# A helical minibinder on the strand face of Siglec-16

The binder covers a face of β-strands, bordered by loops, on the Ig-like C2-type domain of human sialic acid-binding Ig-like lectin 16 (Siglec-16). Methionine, leucine and valine side chains form a hydrophobic patch there, with polar and charged residues around it.

Target sequence: PENLRVMVSQANRTVLENLRNGTSLRVLEGQSLRLVCVTHSSPPARLSWTWGEQTVGPSQPSDPGVLQLPRVQMEHEGEFTCHARHPLGSQRVSLSFS

Starting binder, 79 residues: SNNHQRPYPPAPIRPIRNFVQTFTREVAQLYKDGKISKAYTLRALRRGKKNVAEVLRGDPAAPSILGYFEKTIALVEAD

Initially, binder helices 1 and 2 lie over target Met7, Leu16, Val36 and Val38, reaching the loops that hold target Thr14 and His40. Every structure and binding effect here comes from computation, not measurement. Each mutant is built on the working design, the best binder so far. Residues belong to the binder unless marked as the target's.

## The central patch and the binder's N-terminal loop

With Phe19→Tyr/Val20→Asp/Asp59→Tyr, predicted affinity falls sharply. Phe19 sits among target Met7, Leu16, Arg34 and Val36, while Asp59 hydrogen-bonds to target His40. The mutant cannot be placed reliably, so a penalty for added polarity near the patch is only one possible explanation.

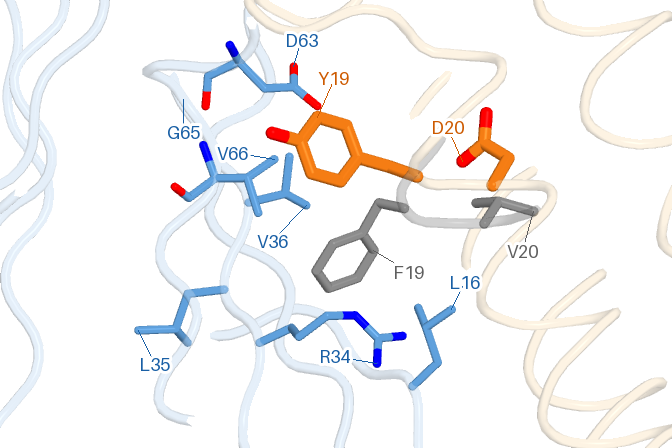
Phe19→Tyr/Val20→Asp is laid onto the earlier pose near target Leu16, Arg34 and Val36, with old side chains gray, new ones orange and target residues blue. The close-ups each come from a single predicted structure, whose polar contacts are dashed; a bond that most other predictions lack is treated as absent in the text.

Pro12→Gln/Phe19→Met/Ala53→Arg is predicted to be very helpful and becomes the working design. Unlike the proline, Gln12 touches target Val38 and Leu47 and hydrogen-bonds to the target Thr39 backbone. Met19 stays on the patch, and Arg53 has no lasting contact. The binder shifts, bringing Arg6 and Tyr8 against target residues 38–40 and losing the Asp59 hydrogen bond. This new foothold may explain the gain.

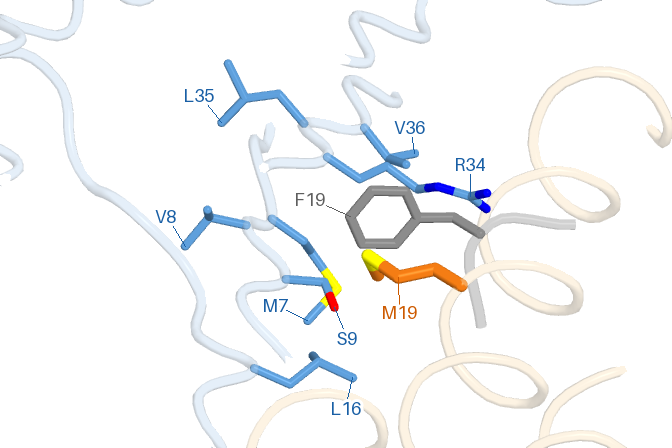
Phe19→Met is shown among target Met7, Ser9, Leu16, Arg34 and Val36.

Predicted affinity falls with Tyr8→Glu/Arg47→Gln. The Tyr8 ring lies against target Val38, Thr39 and His40, whereas glutamate finds no stable partner, and the Arg6 backbone bond to target His40 also goes. Arg47 only grazes target Glu17, so the loop mutation seems the likelier cause.

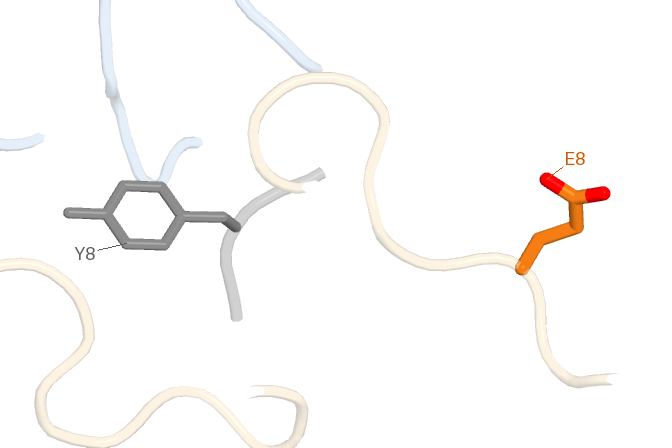
Tyr8→Glu is shown with the old binder laid onto the new pose and no target residue near enough to draw.

## Around target Thr14 and Leu16

Phe23→Leu/Leu30→Val/Arg47→Gly is predicted to be very harmful. On helix 1, Phe23 spans target Ala11, Thr14, Val15 and Leu16, but leucine reaches only target Thr14 and Leu16. Val30 loses the contact with target Asn12. The smaller side chains appear to underfill this edge, and glycine may also loosen helix 2.

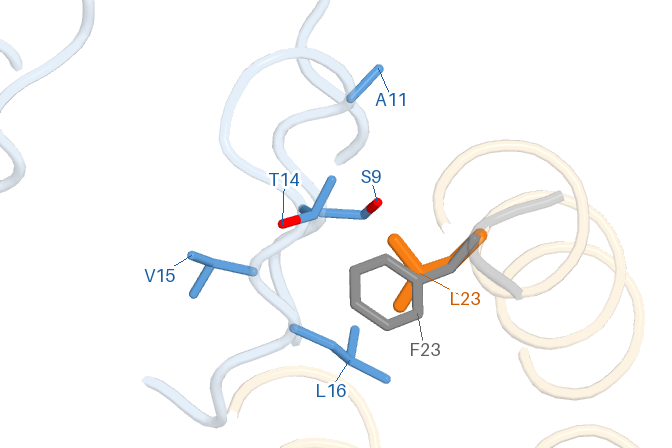
Phe23→Leu appears beside target Ala11, Thr14, Val15 and Leu16.

On helix 2, Tyr40→His/Ala44→Tyr lowers predicted affinity. His40 gives up the tyrosine's hydrogen bond and packing with target Thr14. Tyr44 now meets that threonine, but Phe23 loses target Ala11 and Leu30 loses target Asn12, suggesting a poorer fit along the loop.

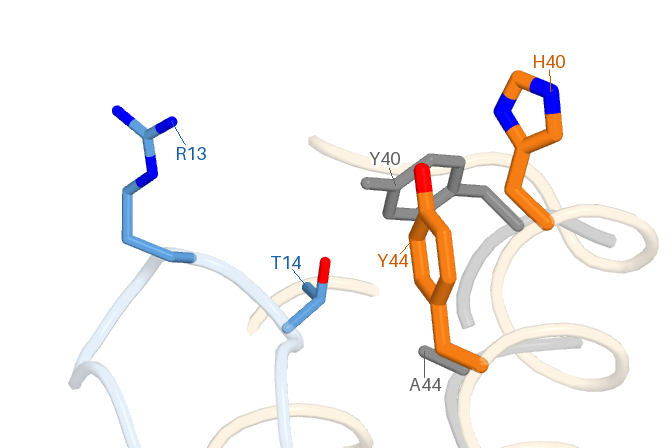
Tyr40→His/Ala44→Tyr is drawn with target Arg13 and Thr14.

For Tyr8→Asn/Tyr40→Phe/Asn51→Gly, predicted affinity falls steeply. Asn51 hydrogen-bonds to the target Leu16 backbone and, through its own backbone, to target Asn18; glycine keeps neither bond. Asn8 lets go of the target, and Phe40 lacks the hydroxyl to bond with target Thr14. These losses cannot be weighed separately.

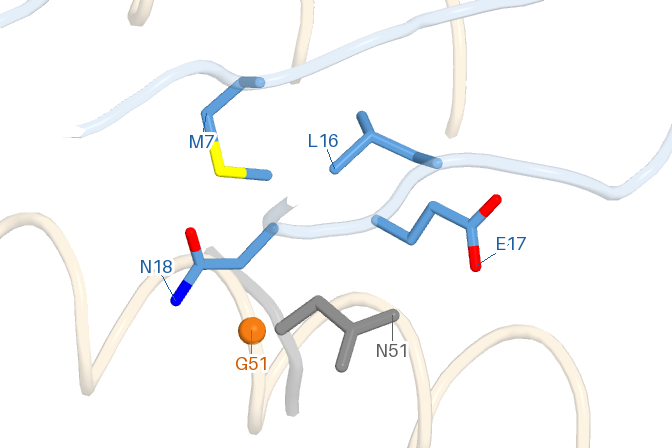
Asn51→Gly is shown near target Met7, Leu16, Glu17 and Asn18.

## The helices across the strand face

Tyr8→Asn/Val52→Phe/Val55→Tyr is predicted to be strongly harmful, and no dependable pose emerges. Val52 normally rests on target Met7 and Leu16, and Val55 on target Arg5 and Met7. Aromatic rings may be too bulky here, although removing Tyr8 could also contribute.

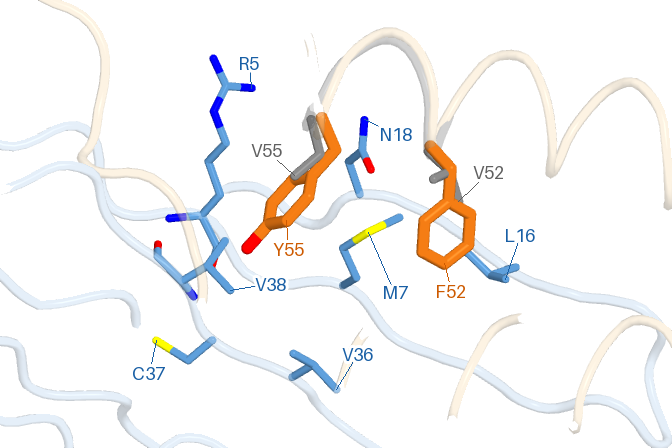
Val52→Phe/Val55→Tyr is overlaid on the earlier pose by target Arg5, Met7, Leu16 and Val38.

Under Ala11→Arg/Met19→Ile, predicted affinity falls. Ile19 keeps target Ser9, Arg34 and Val36 but misses target Met7 and Leu16, perhaps because a β-branched side chain lacks methionine's reach. Arg11 only brushes target His40, and Tyr8 slips off target Val38 and Thr39.

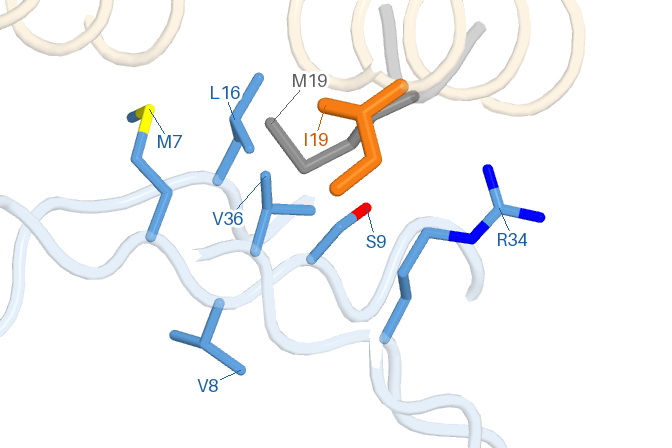
Met19→Ile appears with target Met7, Ser9, Leu16, Arg34 and Val36.

Ile16→Trp/Phe23→Leu/Leu30→Ala brings a large fall in predicted affinity. It puts a big ring where Ile16 meets target Val38 and shrinks the side chains facing the target loop around Asn12. The modelled complex is too uncertain to show which change matters.

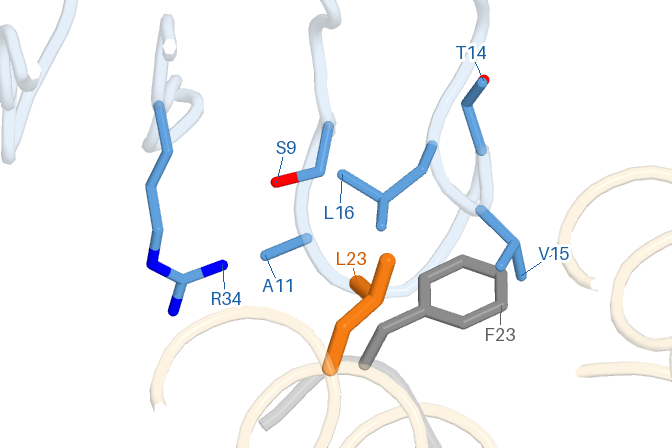
Phe23→Leu is drawn near target Ala11, Thr14, Leu16 and Arg34.

The mutant Asn18→Ser/Glu26→Leu/Asn51→Trp is predicted to be harmful. Ser18 gains a hydrogen bond to target Arg34, and Leu26 retains the contact with target Ala11. Trp51 lies against target Glu17 and Asn18 without the asparagine's hydrogen bonds, suggesting that packing is a poor substitute along this strand.

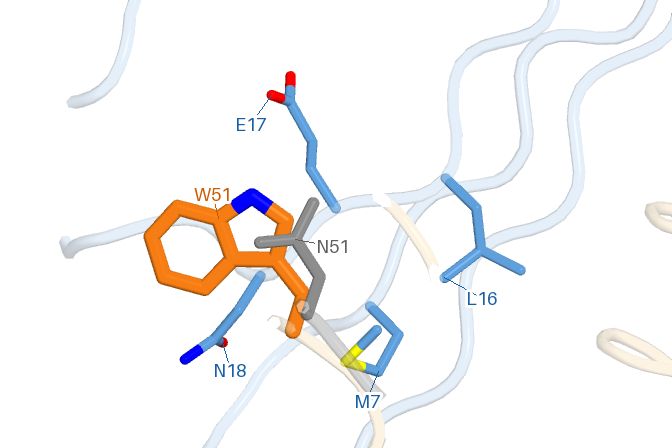
Asn51→Trp is shown beside target Leu16, Glu17 and Asn18.

With Pro7→Ala/Tyr40→Arg/Val55→Leu, predicted affinity rises, and these mutations carry forward. Leu55 keeps valine's partners, target Arg5 and Met7, possibly filling the space better. Elsewhere, Ile16 gains target Val36, Ala44 settles on target Thr14, and Phe69 of helix 3 reaches target Leu16. Ala7 and Arg40 hardly engage the target, so the Tyr40 hydrogen bond appears dispensable.

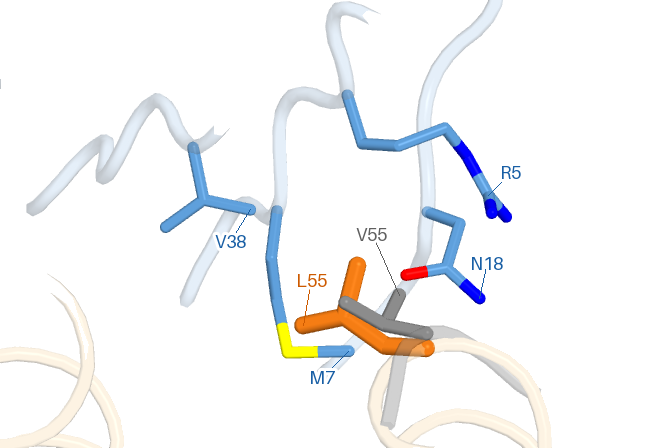
Val55→Leu appears among target Arg5, Met7, Asn18 and Val38.

Met19→Lys/Glu54→Ala is predicted to be very harmful and yields no trustworthy pose. Glu54 has little contact to lose. The likelier problem is lysine's positive charge, placed on the hydrophobic patch beside target Arg34.

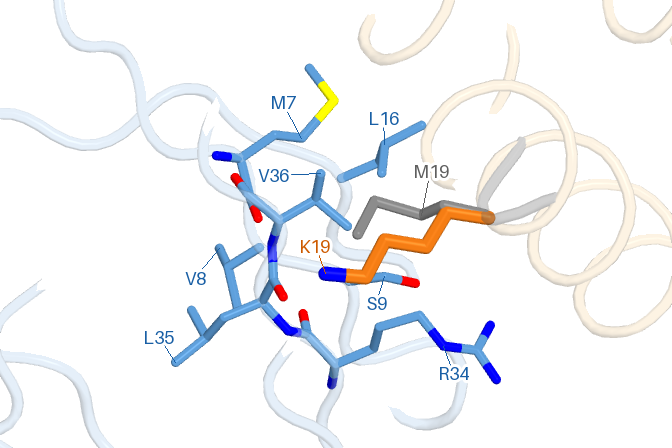
Met19→Lys is laid onto the earlier pose among target Met7, Leu16, Arg34 and Val36.

## The target stretch from Thr14 to Asn18

After Phe23→Val/Val27→Ser/Ala44→Thr, predicted affinity falls sharply. Val23 loses target Ala11 and Val15, as leucine does. Ser27 still touches target Thr14, and Thr44 adds target Val15, but this apparently cannot replace the broad aromatic ring.

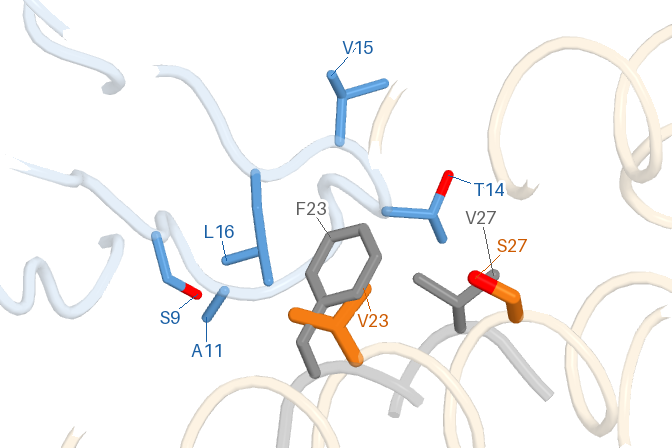
Phe23→Val/Val27→Ser is shown with target Ala11, Thr14, Val15 and Leu16.

Gly48→Ala/Asn51→Met lowers predicted affinity. Both new side chains touch target Leu16, and Glu26 gains a salt bridge to target Arg34. However, the Asn51 hydrogen bonds disappear, and Gln12 leaves target Val38 and Leu47. Again, nonpolar contact at position 51 seems a poor trade.

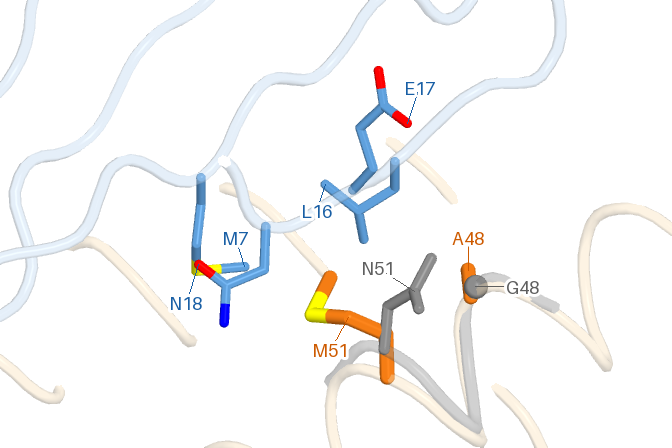
Gly48→Ala/Asn51→Met is drawn beside target Met7, Leu16, Glu17 and Asn18.

## The target Asp63 loop and nearby strands

Pro15→Ile/Phe23→Met/Ala44→Leu is predicted to be strongly harmful. Ile15 retains proline's contacts with target Val36, Asp63 and Val66 and adds target Pro64. Met23 and Leu44, however, touch only target Val15, both leaving target Thr14. The damage more plausibly lies on that side.

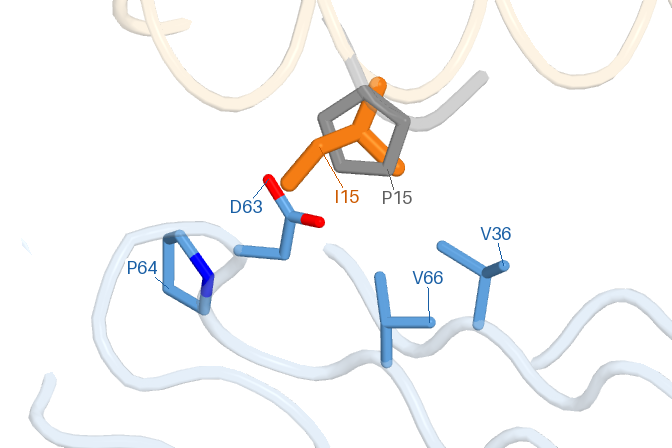
Pro15→Ile appears with target Val36, Asp63, Pro64 and Val66.

Pro15→Ala/Glu54→Lys is predicted to be helpful and joins the working design. Ala15 makes less contact than proline, Lys54 only skims target Asn18, and Ile16 loses target Val36, while binder Ala11 gains target Pro64. These contacts do not readily explain the improvement.

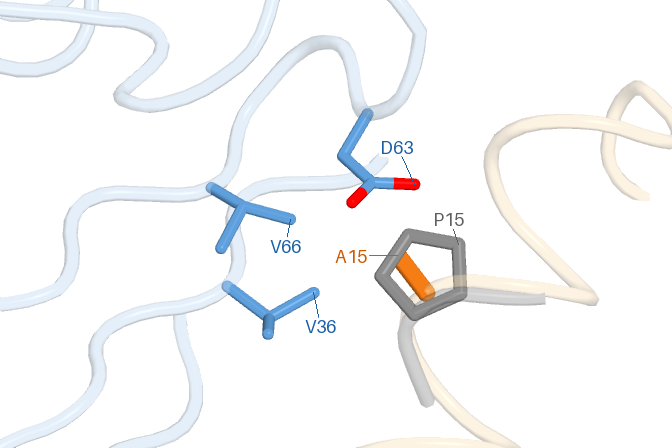
Pro15→Ala is shown near target Val36, Asp63 and Val66.

With Ala15→Pro/Met19→Leu/Glu26→Asp, predicted affinity falls. Pro15 recovers its earlier contacts, and Leu19 and Asp26 keep their predecessors' partners, so no lost contact accounts for the result. Undoing Ala15 may contribute, leaving leucine's own effect uncertain.

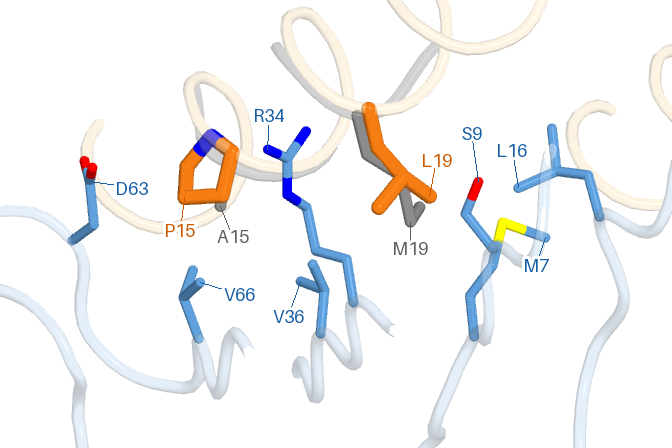
Ala15→Pro/Met19→Leu is drawn among target Met7, Leu16, Val36, Asp63 and Val66.

## The borders of the central patch

Val20→Leu/Arg40→Gln is predicted to be harmless but no real help, and the working design stays as it is. Leu20 reaches target Leu16 while Met19 and Val52 lose it, which may amount to an even exchange. Gln40 drops what is already a marginal contact.

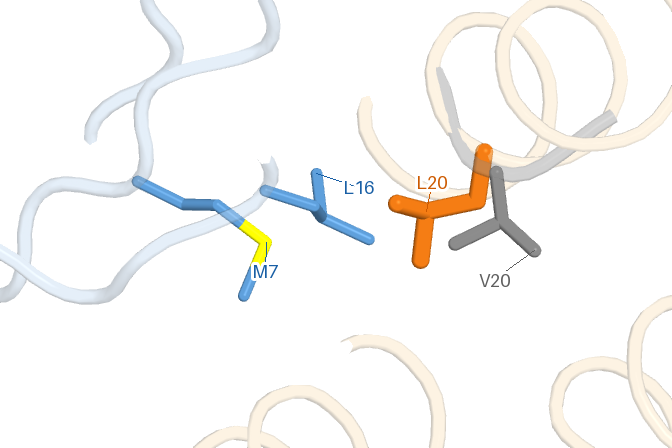
Val20→Leu appears beside target Met7 and Leu16.

For Arg6→Asp/Tyr8→Thr/Leu55→Tyr, predicted affinity falls steeply. Thr8 and the Tyr55 backbone hydrogen-bond to target His40, and Tyr55 adds target Asn18. Yet the Tyr8 packing and Arg6 backbone bond are gone, as is the Arg14 bond to the target Ser62 backbone. A weakened loop foothold is a plausible cause, though tyrosine's bulk may contribute.

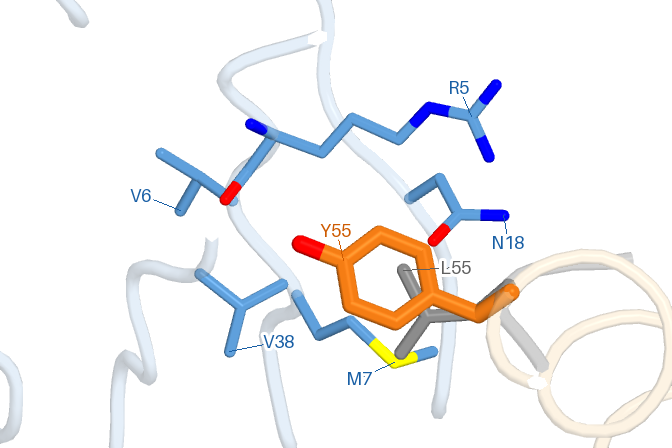
Leu55→Tyr is shown with target Arg5, Met7, Asn18 and Val38.

## The whole interface

The best design carries Pro7→Ala/Pro12→Gln/Pro15→Ala/Phe19→Met/Tyr40→Arg/Ala53→Arg/Glu54→Lys/Val55→Leu. Its predicted affinity is far above that of the starting binder. The interface is modelled with confidence and includes salt bridges from Arg14 to target Asp63 and from Arg47 to target Glu17.

Final sequence: SNNHQRAYPPAQIRAIRNMVQTFTREVAQLYKDGKISKARTLRALRRGKKNVRKLLRGDPAAPSILGYFEKTIALVEAD

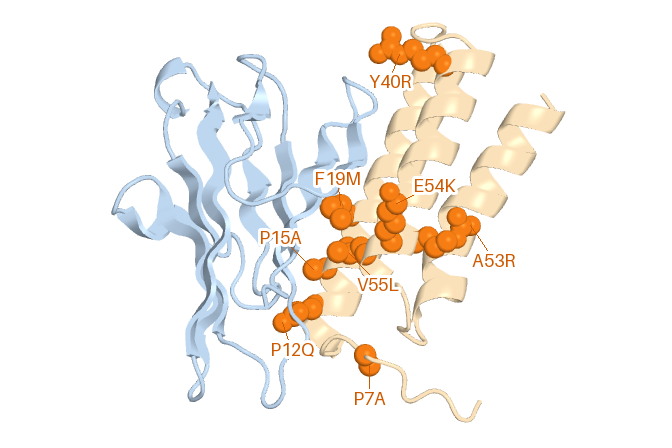
The final complex shows the target in pale blue and the binder in pale orange, with side chains that differ from the start as orange spheres.

Every mutant combines mutations, so preferences at single positions are inferences. The predictions favor nonpolar cover over target Met7, Leu16, Val36 and Val38, with flexible methionine at binder position 19 and aliphatic side chains at 16, 52 and 55. They favor phenylalanine at 23 to span target Ala11, Thr14, Val15 and Leu16, and asparagine at 51 to hydrogen-bond to the target backbone. Along target residues 38–40, they favor an aromatic ring at 8 and glutamine at 12, supported by the Arg6 backbone. Alanine suffices at 15, and position 40 needs no firm contact.

The predictions argue against charge at 19, smaller or non-aromatic replacements at 8 and 23, large rings at 16, 52 and 55, and trading the Asn51 hydrogen bonds for hydrophobic packing.